Changing a minibinder against a probable 4-hydroxybenzoyl-CoA thioesterase from Lentisphaera

Target sequence: MKTSSFSKTYIVRLHETDLGGIVHHSNYFHWIEETEYALFDHIGEEVVGEFDESLEGSGWPRSEMNVKFVQPVKFRDEIRVDLSIKRIRSAAIVYQVDMFRLNKDGSEDKVLTGNYTATCCLYDGTFQKPPRVIPIPDSFLVKIAAV

Starting binder sequence: GERVTRRYGDSMEIEAEVDGDRIAAEATVRDPRLSEPVRLNVLLDSSGDSIEDAVDDALYLGRAALREAARR

Predicted starting complex, target first:
């Protein structure tokens, strides 16, 4: 049975840390977002769809995020972000996210676990109306689930 | 771990298995309009979800693949 997850690694940069060299929690969300973008690149999908002549564009706003910060990370730590599908709904995907610090001896320490919901939406390019939730295209579902 | 297989005619088979703290499910979709079978994967957290939840998600994905094949 093939497991369905996508991973990306990061090296903690100095600018991502606060006083004392500890990563500010906002940077965890940046890595999650970057990993999601890398997943979209991997499957050949656009994170933000092209506006057409109707001035509509597609996107995946995050409507809910729940994370547990398990351990701090610091400058020069190597971090792996694992992103997998937790649930699929008609117009939303719930992603499972797990982050690990990779140690030189090959062991790993969990540093974050959680989930978040990305909702499939069309945006009015004029931004006069809130985004409209639409069903996930079948072609997208097939691509993301084949990872 | 616990394992189930569900078959839906000649067009789809779903295998799901509990693997430690995860539940993995795979839909294999066959259709004459496809040049080869399509395999679709789901990975769930076994602490909050059941193997039937994984089967249901894989089934939804398999149905999406069949609809996509019909559009070709």
């Amino acid at each position: 049975m093939k497991t369905s997850s996508f991973s990306k690694t990061y090296i903690v940069r100095l600018h991502e840390t606060d006083l004392g060299g500890i990563v500010h929690h906002s940077n965890y969300f940046h890595w999650i977002e970057e990993t999601e973008y890398a997943l979209f690149d991997h499957i050949g999908e656009e994170v933000v769809g092209e506006f057409d002549e109707s001035l509509e564009g597609s996107g995946w706003p995050r409507s809910e995020m729940n994370v547990k910060f398990v351990q701090p990370v610091k400058f020069r730590d190597e971090i792996r972000v694992d992103l997998s599908i937790k649930r699929i709904r008609s117009a939303a995907i719930v992603y499972q996210v797990d982050m690990f610090r990779l140690n030189k001896d090959g062991s790993e320490d969990k540093v974050l676990t959680g989930n978040y919901t990305a909702t499939c939406c069309l945006y009015d390019g004029t931004f006069q109306k809130p985004p409209r939730v639409i069903p996930i295209p079948d072609s997208f579902l097939v691509k993301i689930a084949a990872v | 771990g616990e394992r189930v297989t569900r078959r839906y005619g000649d067009s789809m088979e779903i295998e799901a298995e509990v693997d430690g703290d995860r539940i993995a499910a795979e839909a294999t979709v066959r259709d004459p309009r496809l040049s080869e079978p399509v395999r679709l994967n789901v990975l769930l957290d076994s602490s909050g979800d059941s193997i039937e939840d994984a089967v249901d998600d894989a089934l939804y994905l398999g149905r999406a693949a069949l609809r996509e094949a019909a559009r070709r």

The target site includes helix residues between D138 and A146, strand residues S84 to I88, Q96, D98, K110 and T113, and loop residues M1 to S5 and V147. All structures and effects here come from comparing computed models, and none is measured. Each design changes the parent sequence, meaning the best binder so far.

The starting binder has no reliable placement on the target, so its contacts are unknown. What follows from A to K at position 25, in strand 3, and R to Y at position 67, in the helix?

Result: The pair is expected to reduce affinity. Placement stays uncertain, leaving no contacts to explain why.

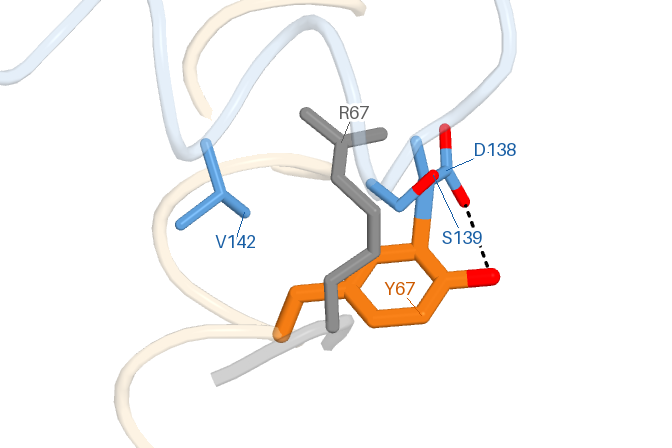
R to Y at position 67 near target D138, S139 and V142, with the old binder overlaid on the new pose (old side chain gray, new orange, target blue). These views use one predicted model apiece and draw its polar contacts as dashes; the text follows the consensus of the predictions, so the two can differ.

What about N to V at position 41, in strand 4, with L to Y at helix position 61, neither having known partners?

Result: Predicted affinity falls, and the binder still finds no definite position.

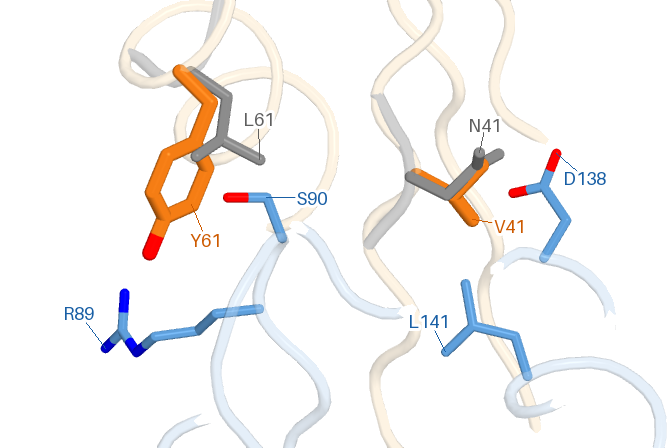
N to V at position 41 and L to Y at position 61, overlaid near target R89, S90, D138 and L141.

How does the starting binder respond to A to S at position 16, in strand 2, and Y to E at helix position 60?

Result: These changes are also expected to reduce affinity, with no dependable interface to interpret.

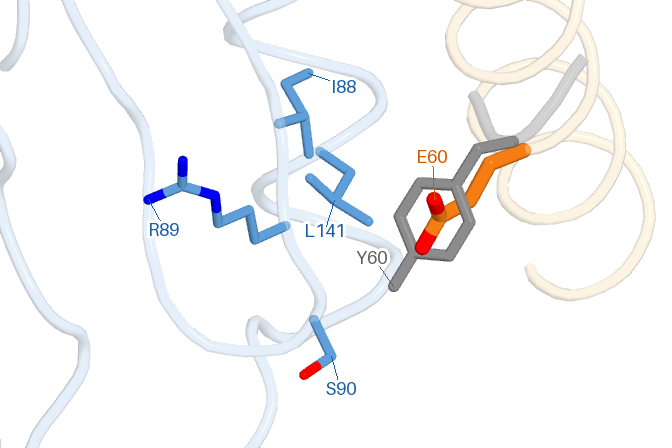
Y to E at position 60, with target I88, R89, S90 and L141.

Suppose two acidic side chains go, through E to M at position 15, in strand 2, and D to Y at loop position 49. What happens?

Result: Reduced affinity is expected. The binder's location remains unresolved, as does the cause.

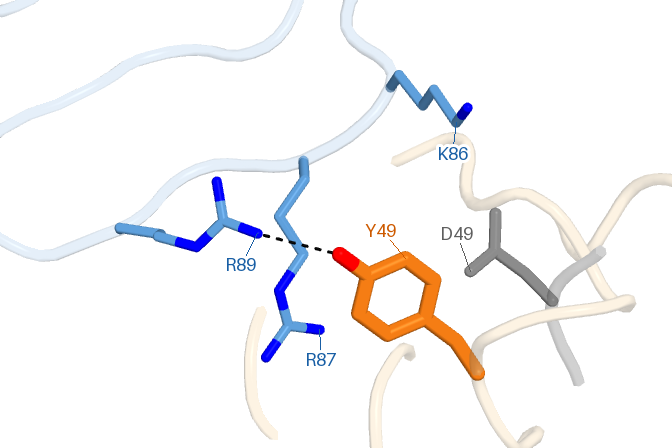
D to Y at position 49, with target K86, R87 and R89.

What is the effect of N to A at position 41 and L to M at position 61, again without known contacts?

Result: The design is expected to reduce affinity and settles nowhere clearly. The starting binder remains the parent sequence.

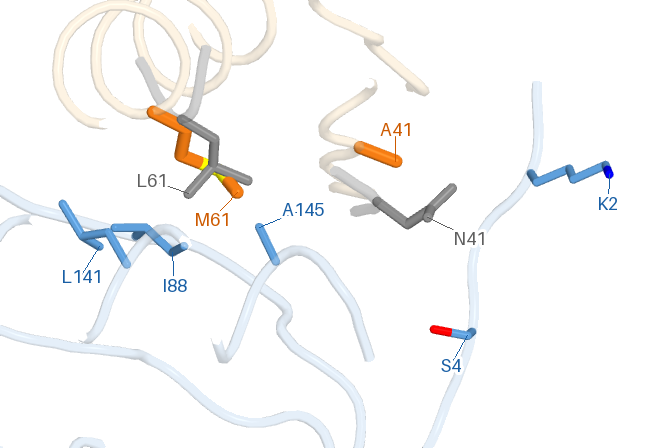
N to A at position 41 and L to M at position 61, with target K2, S4, I88, L141 and A145.

In strand 4 of this unplaced binder, what comes of V to Y at position 38 and L to R at position 43?

Result: The pair is expected to enhance affinity, and both changes enter the parent sequence. A defined pose appears, with binder Y38 against target V142 and binder R43 hydrogen bonded to target I85, backbone to backbone. Nonpolar packing and strand pairing may anchor the binder, though neither change is tested alone.

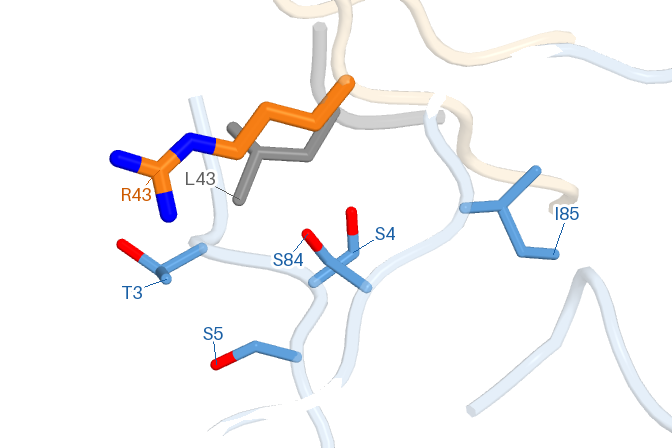
L to R at position 43, with target T3, S4, S5, S84 and I85.

In the binder helix, D57 forms a salt bridge with target R87, and Y60 rests on target I88. What do D to T at position 57 and Y to Q at position 60 do?

Result: They are expected to enhance affinity greatly, and both are kept. T57 lies against target R87, while Q60 only grazes I88. Binder D21 and D49 gain salt bridges to target K110 and K86, respectively, and binder N41 hydrogen bonds to the backbone of target A145. The new pair may let the whole binder seat better.

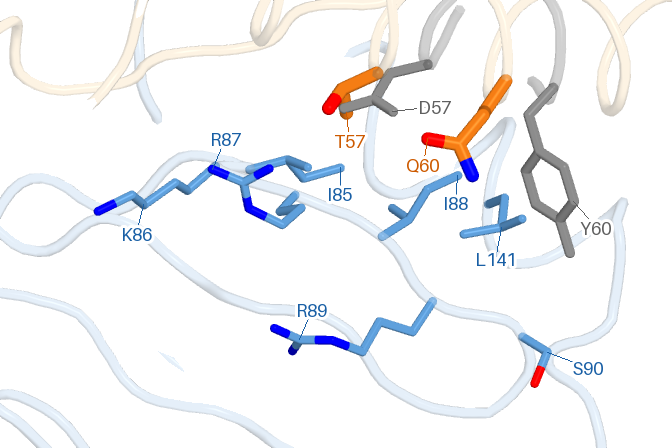
D to T at position 57 and Y to Q at position 60, with target K86, R87 and I88.

Binder R22, in strand 3, makes a salt bridge to target D98, and binder L44, in strand 4, leans on target K86. How do R to K at position 22 and L to Q at position 44 fare?

Result: Expected affinity is about unchanged, so the parent sequence stays. K22 keeps the bridge but sits near the like charge of target K110. Q44 keeps its packing and adds a hydrogen bond to the K86 backbone, while binder E26 leaves target M1. Gains and losses may cancel.

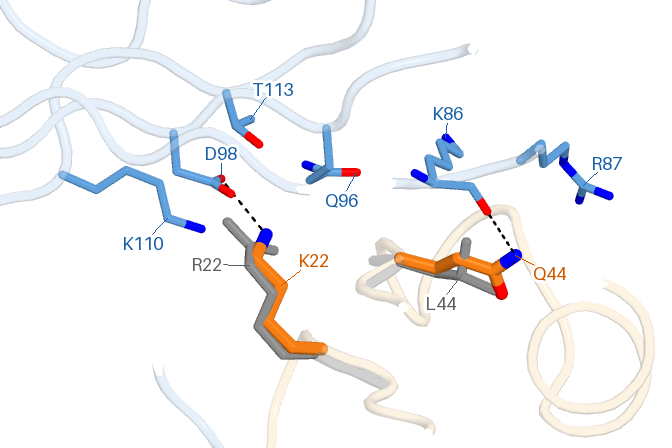
R to K at position 22 and L to Q at position 44, with target K86, D98 and K110.

Binder E17, in strand 2, skims target M1, and A64 in the binder helix sits against target D138 and L141. What follows from E to K at position 17 and A to P at position 64?

Result: A large reduction in affinity is expected, and the pose becomes uncertain. Proline may distort the helix, although the charge reversal could contribute.

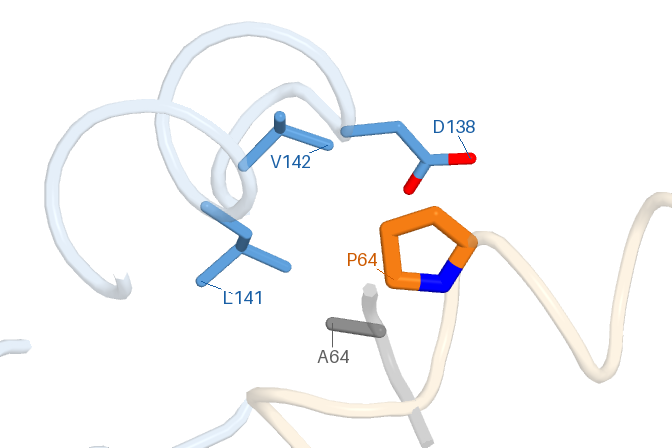
A to P at position 64, with target D138, L141 and V142.

Binder loop residue D21 pairs with target K110, and binder T57 touches target R87. What about D to E at position 21 with T to Y at position 57?

Result: This is expected to reduce affinity sharply, and no reliable placement survives. Tyrosine may be too bulky here, or the longer glutamate may fit poorly.

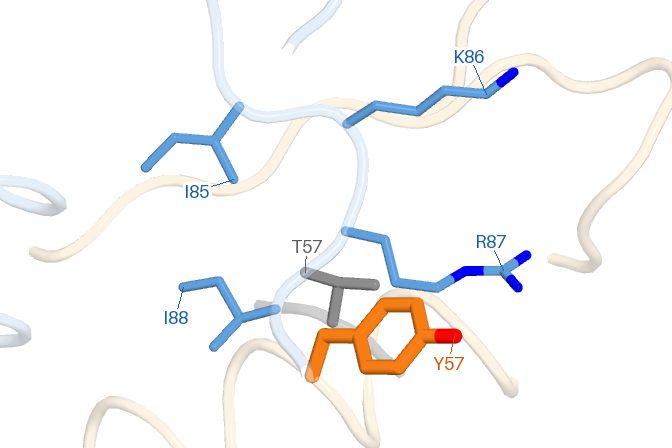
T to Y at position 57, with target I85 to I88.

Binder R22 bridges to target D98, Y38 covers target V142, and A64 meets target D138 and L141. What happens with R to K at position 22, Y to P at position 38 and A to I at position 64?

Result: Together they are expected to reduce affinity. K22 keeps the bridge, near target K110, and I64 keeps its partners, but P38 has no stable contact. Binder L61 and R67 lose packing against target L141 and D138, respectively, and binder E68 presses against the similarly charged D138. Lost packing and repulsion are plausible causes.

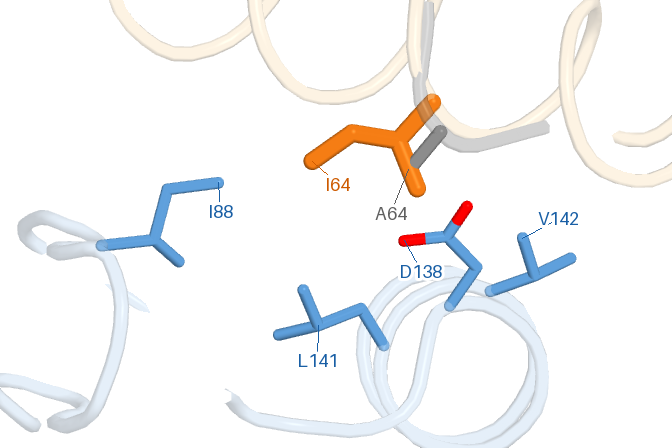
A to I at position 64, with target I88, D138, L141 and V142.

Along the binder helix, T57 contacts target R87, A65 brushes target V142, and E68 lies on target S139 and V142. How do T to Y at position 57, A to Y at position 65 and E to T at position 68 fare?

Result: Predicted affinity drops steeply, and the binder loses its defined position. Both designs with Y57 behave this way, which suggests crowding, but neither isolates it.

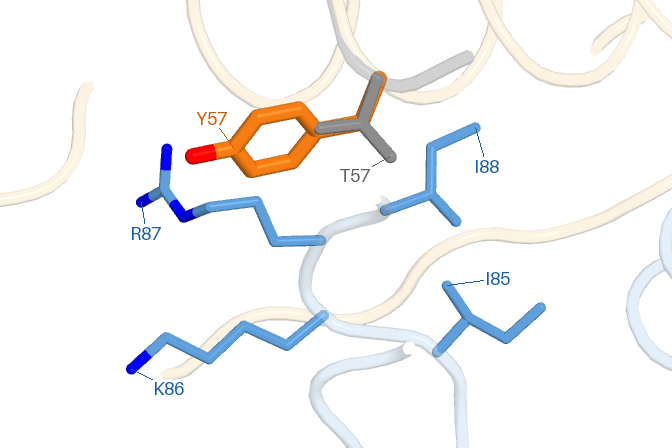
T to Y at position 57, laid onto the earlier pose beside target I85 to I88.

With binder R22 paired to target D98 and binder A64 against target D138 and L141, what comes of R to D at position 22 and A to K at position 64?

Result: The design is expected to reduce affinity greatly. The binder shifts, D22 pairs with target K68, and K64 has no lasting partner. Contacts from binder D21, E26 and N41 to target K110, M1 and A145 disappear. Aspartate probably repels target D98, and lysine may fit poorly beside L141.

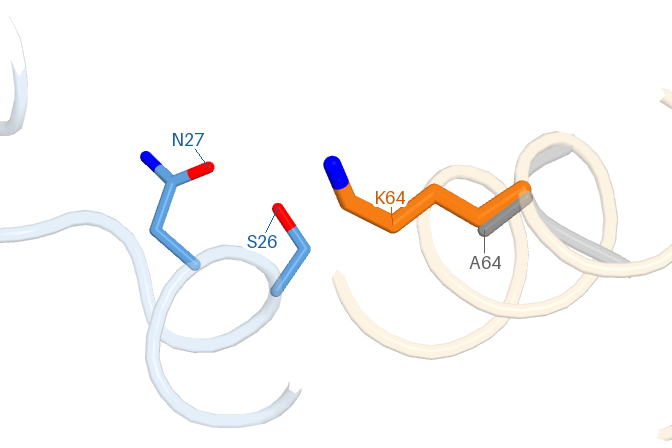
A to K at position 64, with the old binder overlaid on the new pose near target S26 and N27.

Binder R43 touches target S4, S5 and S84 and hydrogen bonds to the backbones of S4 and I85, while binder L44 rests on target K86. What do R to L at position 43 and L to V at position 44 do?

Result: Affinity is expected to hold roughly steady, and neither change is kept. L43 retains the S4 packing and I85 bond and makes a backbone hydrogen bond to S84; V44 still meets K86. Pairing with I85 uses the backbone, which may explain why arginine is dispensable here.

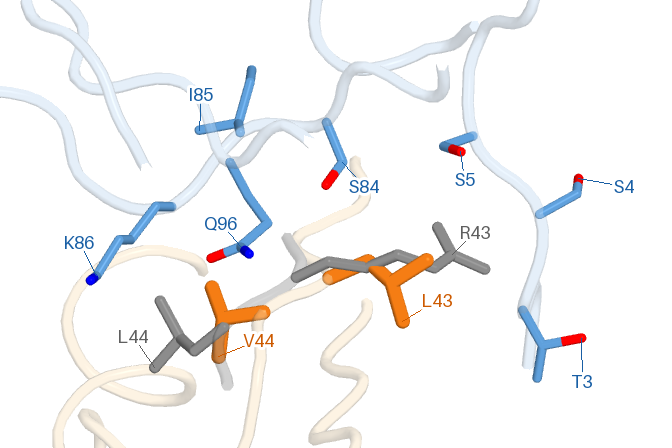
R to L at position 43 and L to V at position 44, with target S4, S84, I85 and K86.

In the binder strands, D19 has no regular partner, E26 contacts target M1, and V42 just reaches target I85 and K86. What follows from D to S at position 19, E to D at position 26 and V to F at position 42?

Result: Much lower affinity is expected. S19 remains free, D26 keeps M1, and F42 grazes target S4. Binder D49 gains packing on target K86, but binder D21 loses its K110 bridge, L40 its V142 packing, and N41 its backbone pairing with A145. The bulky ring may displace strand 4.

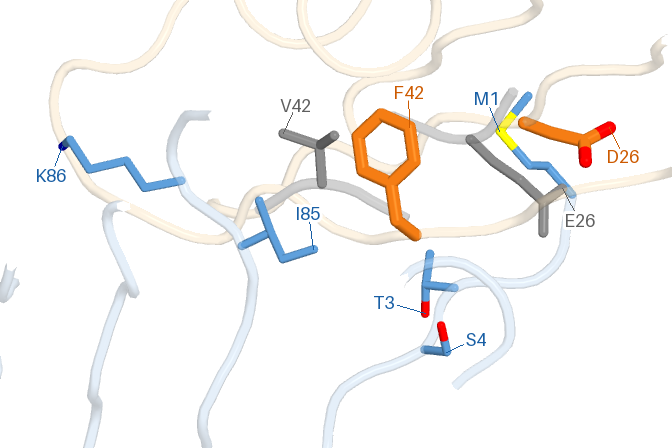
E to D at position 26 and V to F at position 42, with target M1, S4, I85 and K86.

Binder L40, in strand 4, nestles against target V142 and A145, while binder R67 touches and forms a salt bridge with target D138. What about L to I at position 40 and R to Q at position 67?

Result: The pair is expected to reduce affinity strongly, leaving no trustworthy pose. Glutamine cannot supply the salt bridge, and isoleucine's different branching may spoil the packing.

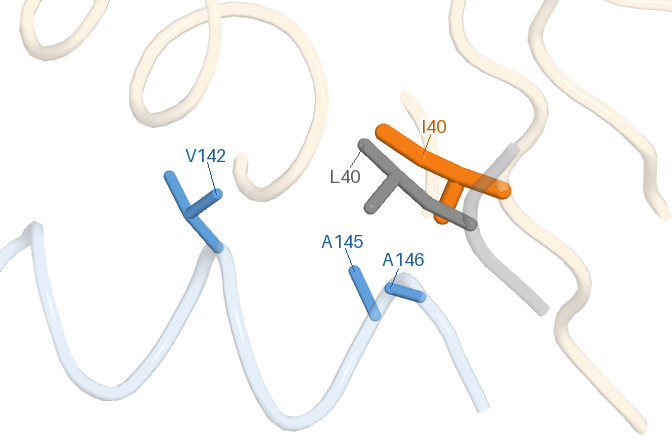
L to I at position 40, with target V142, A145 and A146.

Binder N41 bonds to the backbone of target A145 through both backbone and side chain, and binder R67 pairs with target D138. How do N to L at position 41 and R to N at position 67 fare?

Result: Modelled affinity is greatly reduced, and placement becomes unclear. Removing a side-chain hydrogen bond and a salt bridge together probably accounts for this.

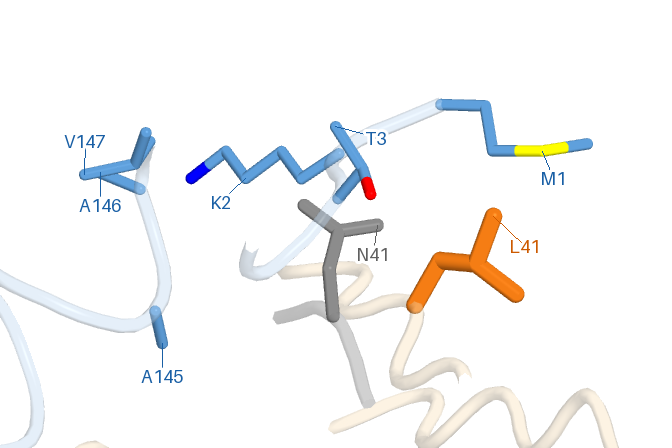
N to L at position 41, with target M1 to T3 and A145 to V147.

Binder R22 bridges to target D98, E26 lies on target M1, and helix residue D53 scarcely reaches target R87. What happens with R to K at position 22, E to Q at position 26 and D to E at position 53?

Result: These changes are expected to enhance affinity, and all join the parent sequence. K22 keeps the bridge despite nearby target K110. Q26 keeps M1 and hydrogen bonds to the backbone of target K2. E53 forms a salt bridge with target R87 as binder D49 loses its own. Glutamate's reach and the added hydrogen bond may both help.

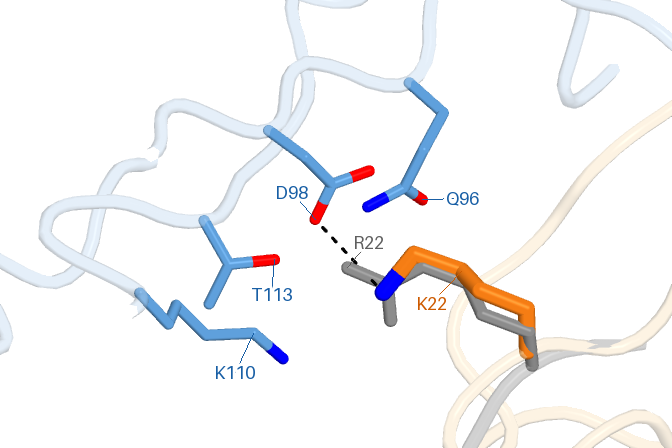
R to K at position 22, with target Q96, D98, K110 and T113.

Binder A24, in strand 3, lightly touches target M1 and T3, L40 sits on target V142 and A145, and V42 skims target I85 and K86. What comes of A to N at position 24, L to V at position 40 and V to Y at position 42?

Result: The design is expected to reduce affinity severely, and it has no settled pose. Valine may pack less well than leucine, and a ring at position 42 may again crowd the interface.

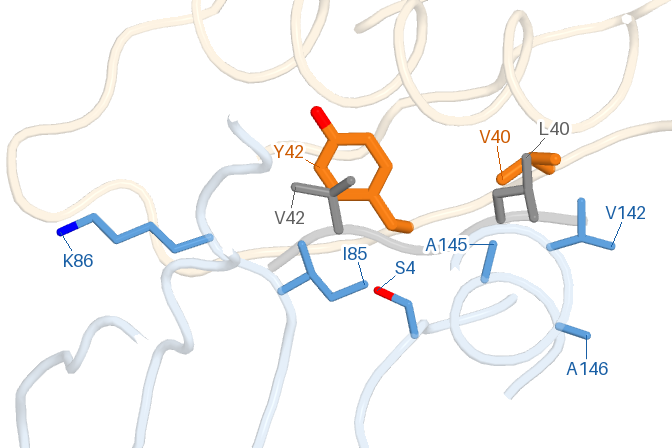
L to V at position 40 and V to Y at position 42, with target I85, K86, V142 and A145.

The best design carries K22, Q26, Y38, R43, E53, T57 and Q60. Its interface is confidently modelled, and its predicted affinity is far above that of the starting binder.

Final binder sequence: GERVTRRYGDSMEIEAEVDGDKIAAQATVRDPRLSEPYRLNVRLDSSGDSIEEAVDTALQLGRAALREAARR

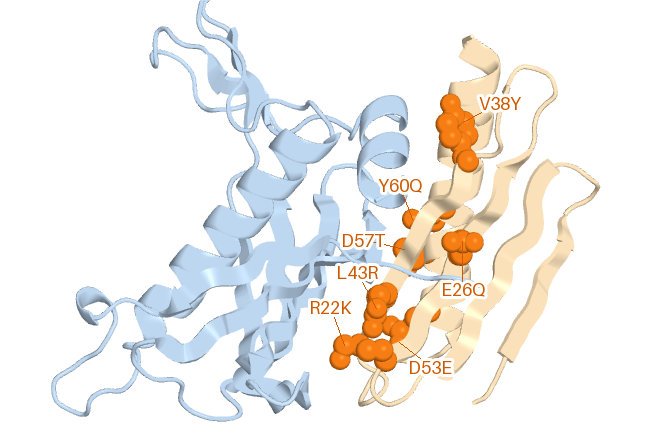
The whole final complex, with the target pale blue, the binder pale orange and side chains that differ from the start as orange spheres.

The predictions favor a binder that covers the target's nonpolar I88, L141, V142 and A145 with Y38, L40, L61 and a small A64. Strand 4 pairs its backbone with target A145 and I85 at binder positions 41 and 43. Asparagine at 41 adds side-chain hydrogen bonding, whereas 43 appears to accept arginine or leucine. Compact binder T57 bonds to the backbone of target K86, and polar Q26 to that of target K2.

Around this core, the models favor complementary charges: acidic binder residues at 21, 49 and 53 facing target K110, K86 and R87, and basic ones at 22 and 67 facing target D98 and D138. They disfavor designs with aromatic rings at 42 or 57, proline at 38 or 64, larger residues at 64, an acid at 22, or replacements for L40, N41 or R67. Each of these cautions is an inference from changes made in combination.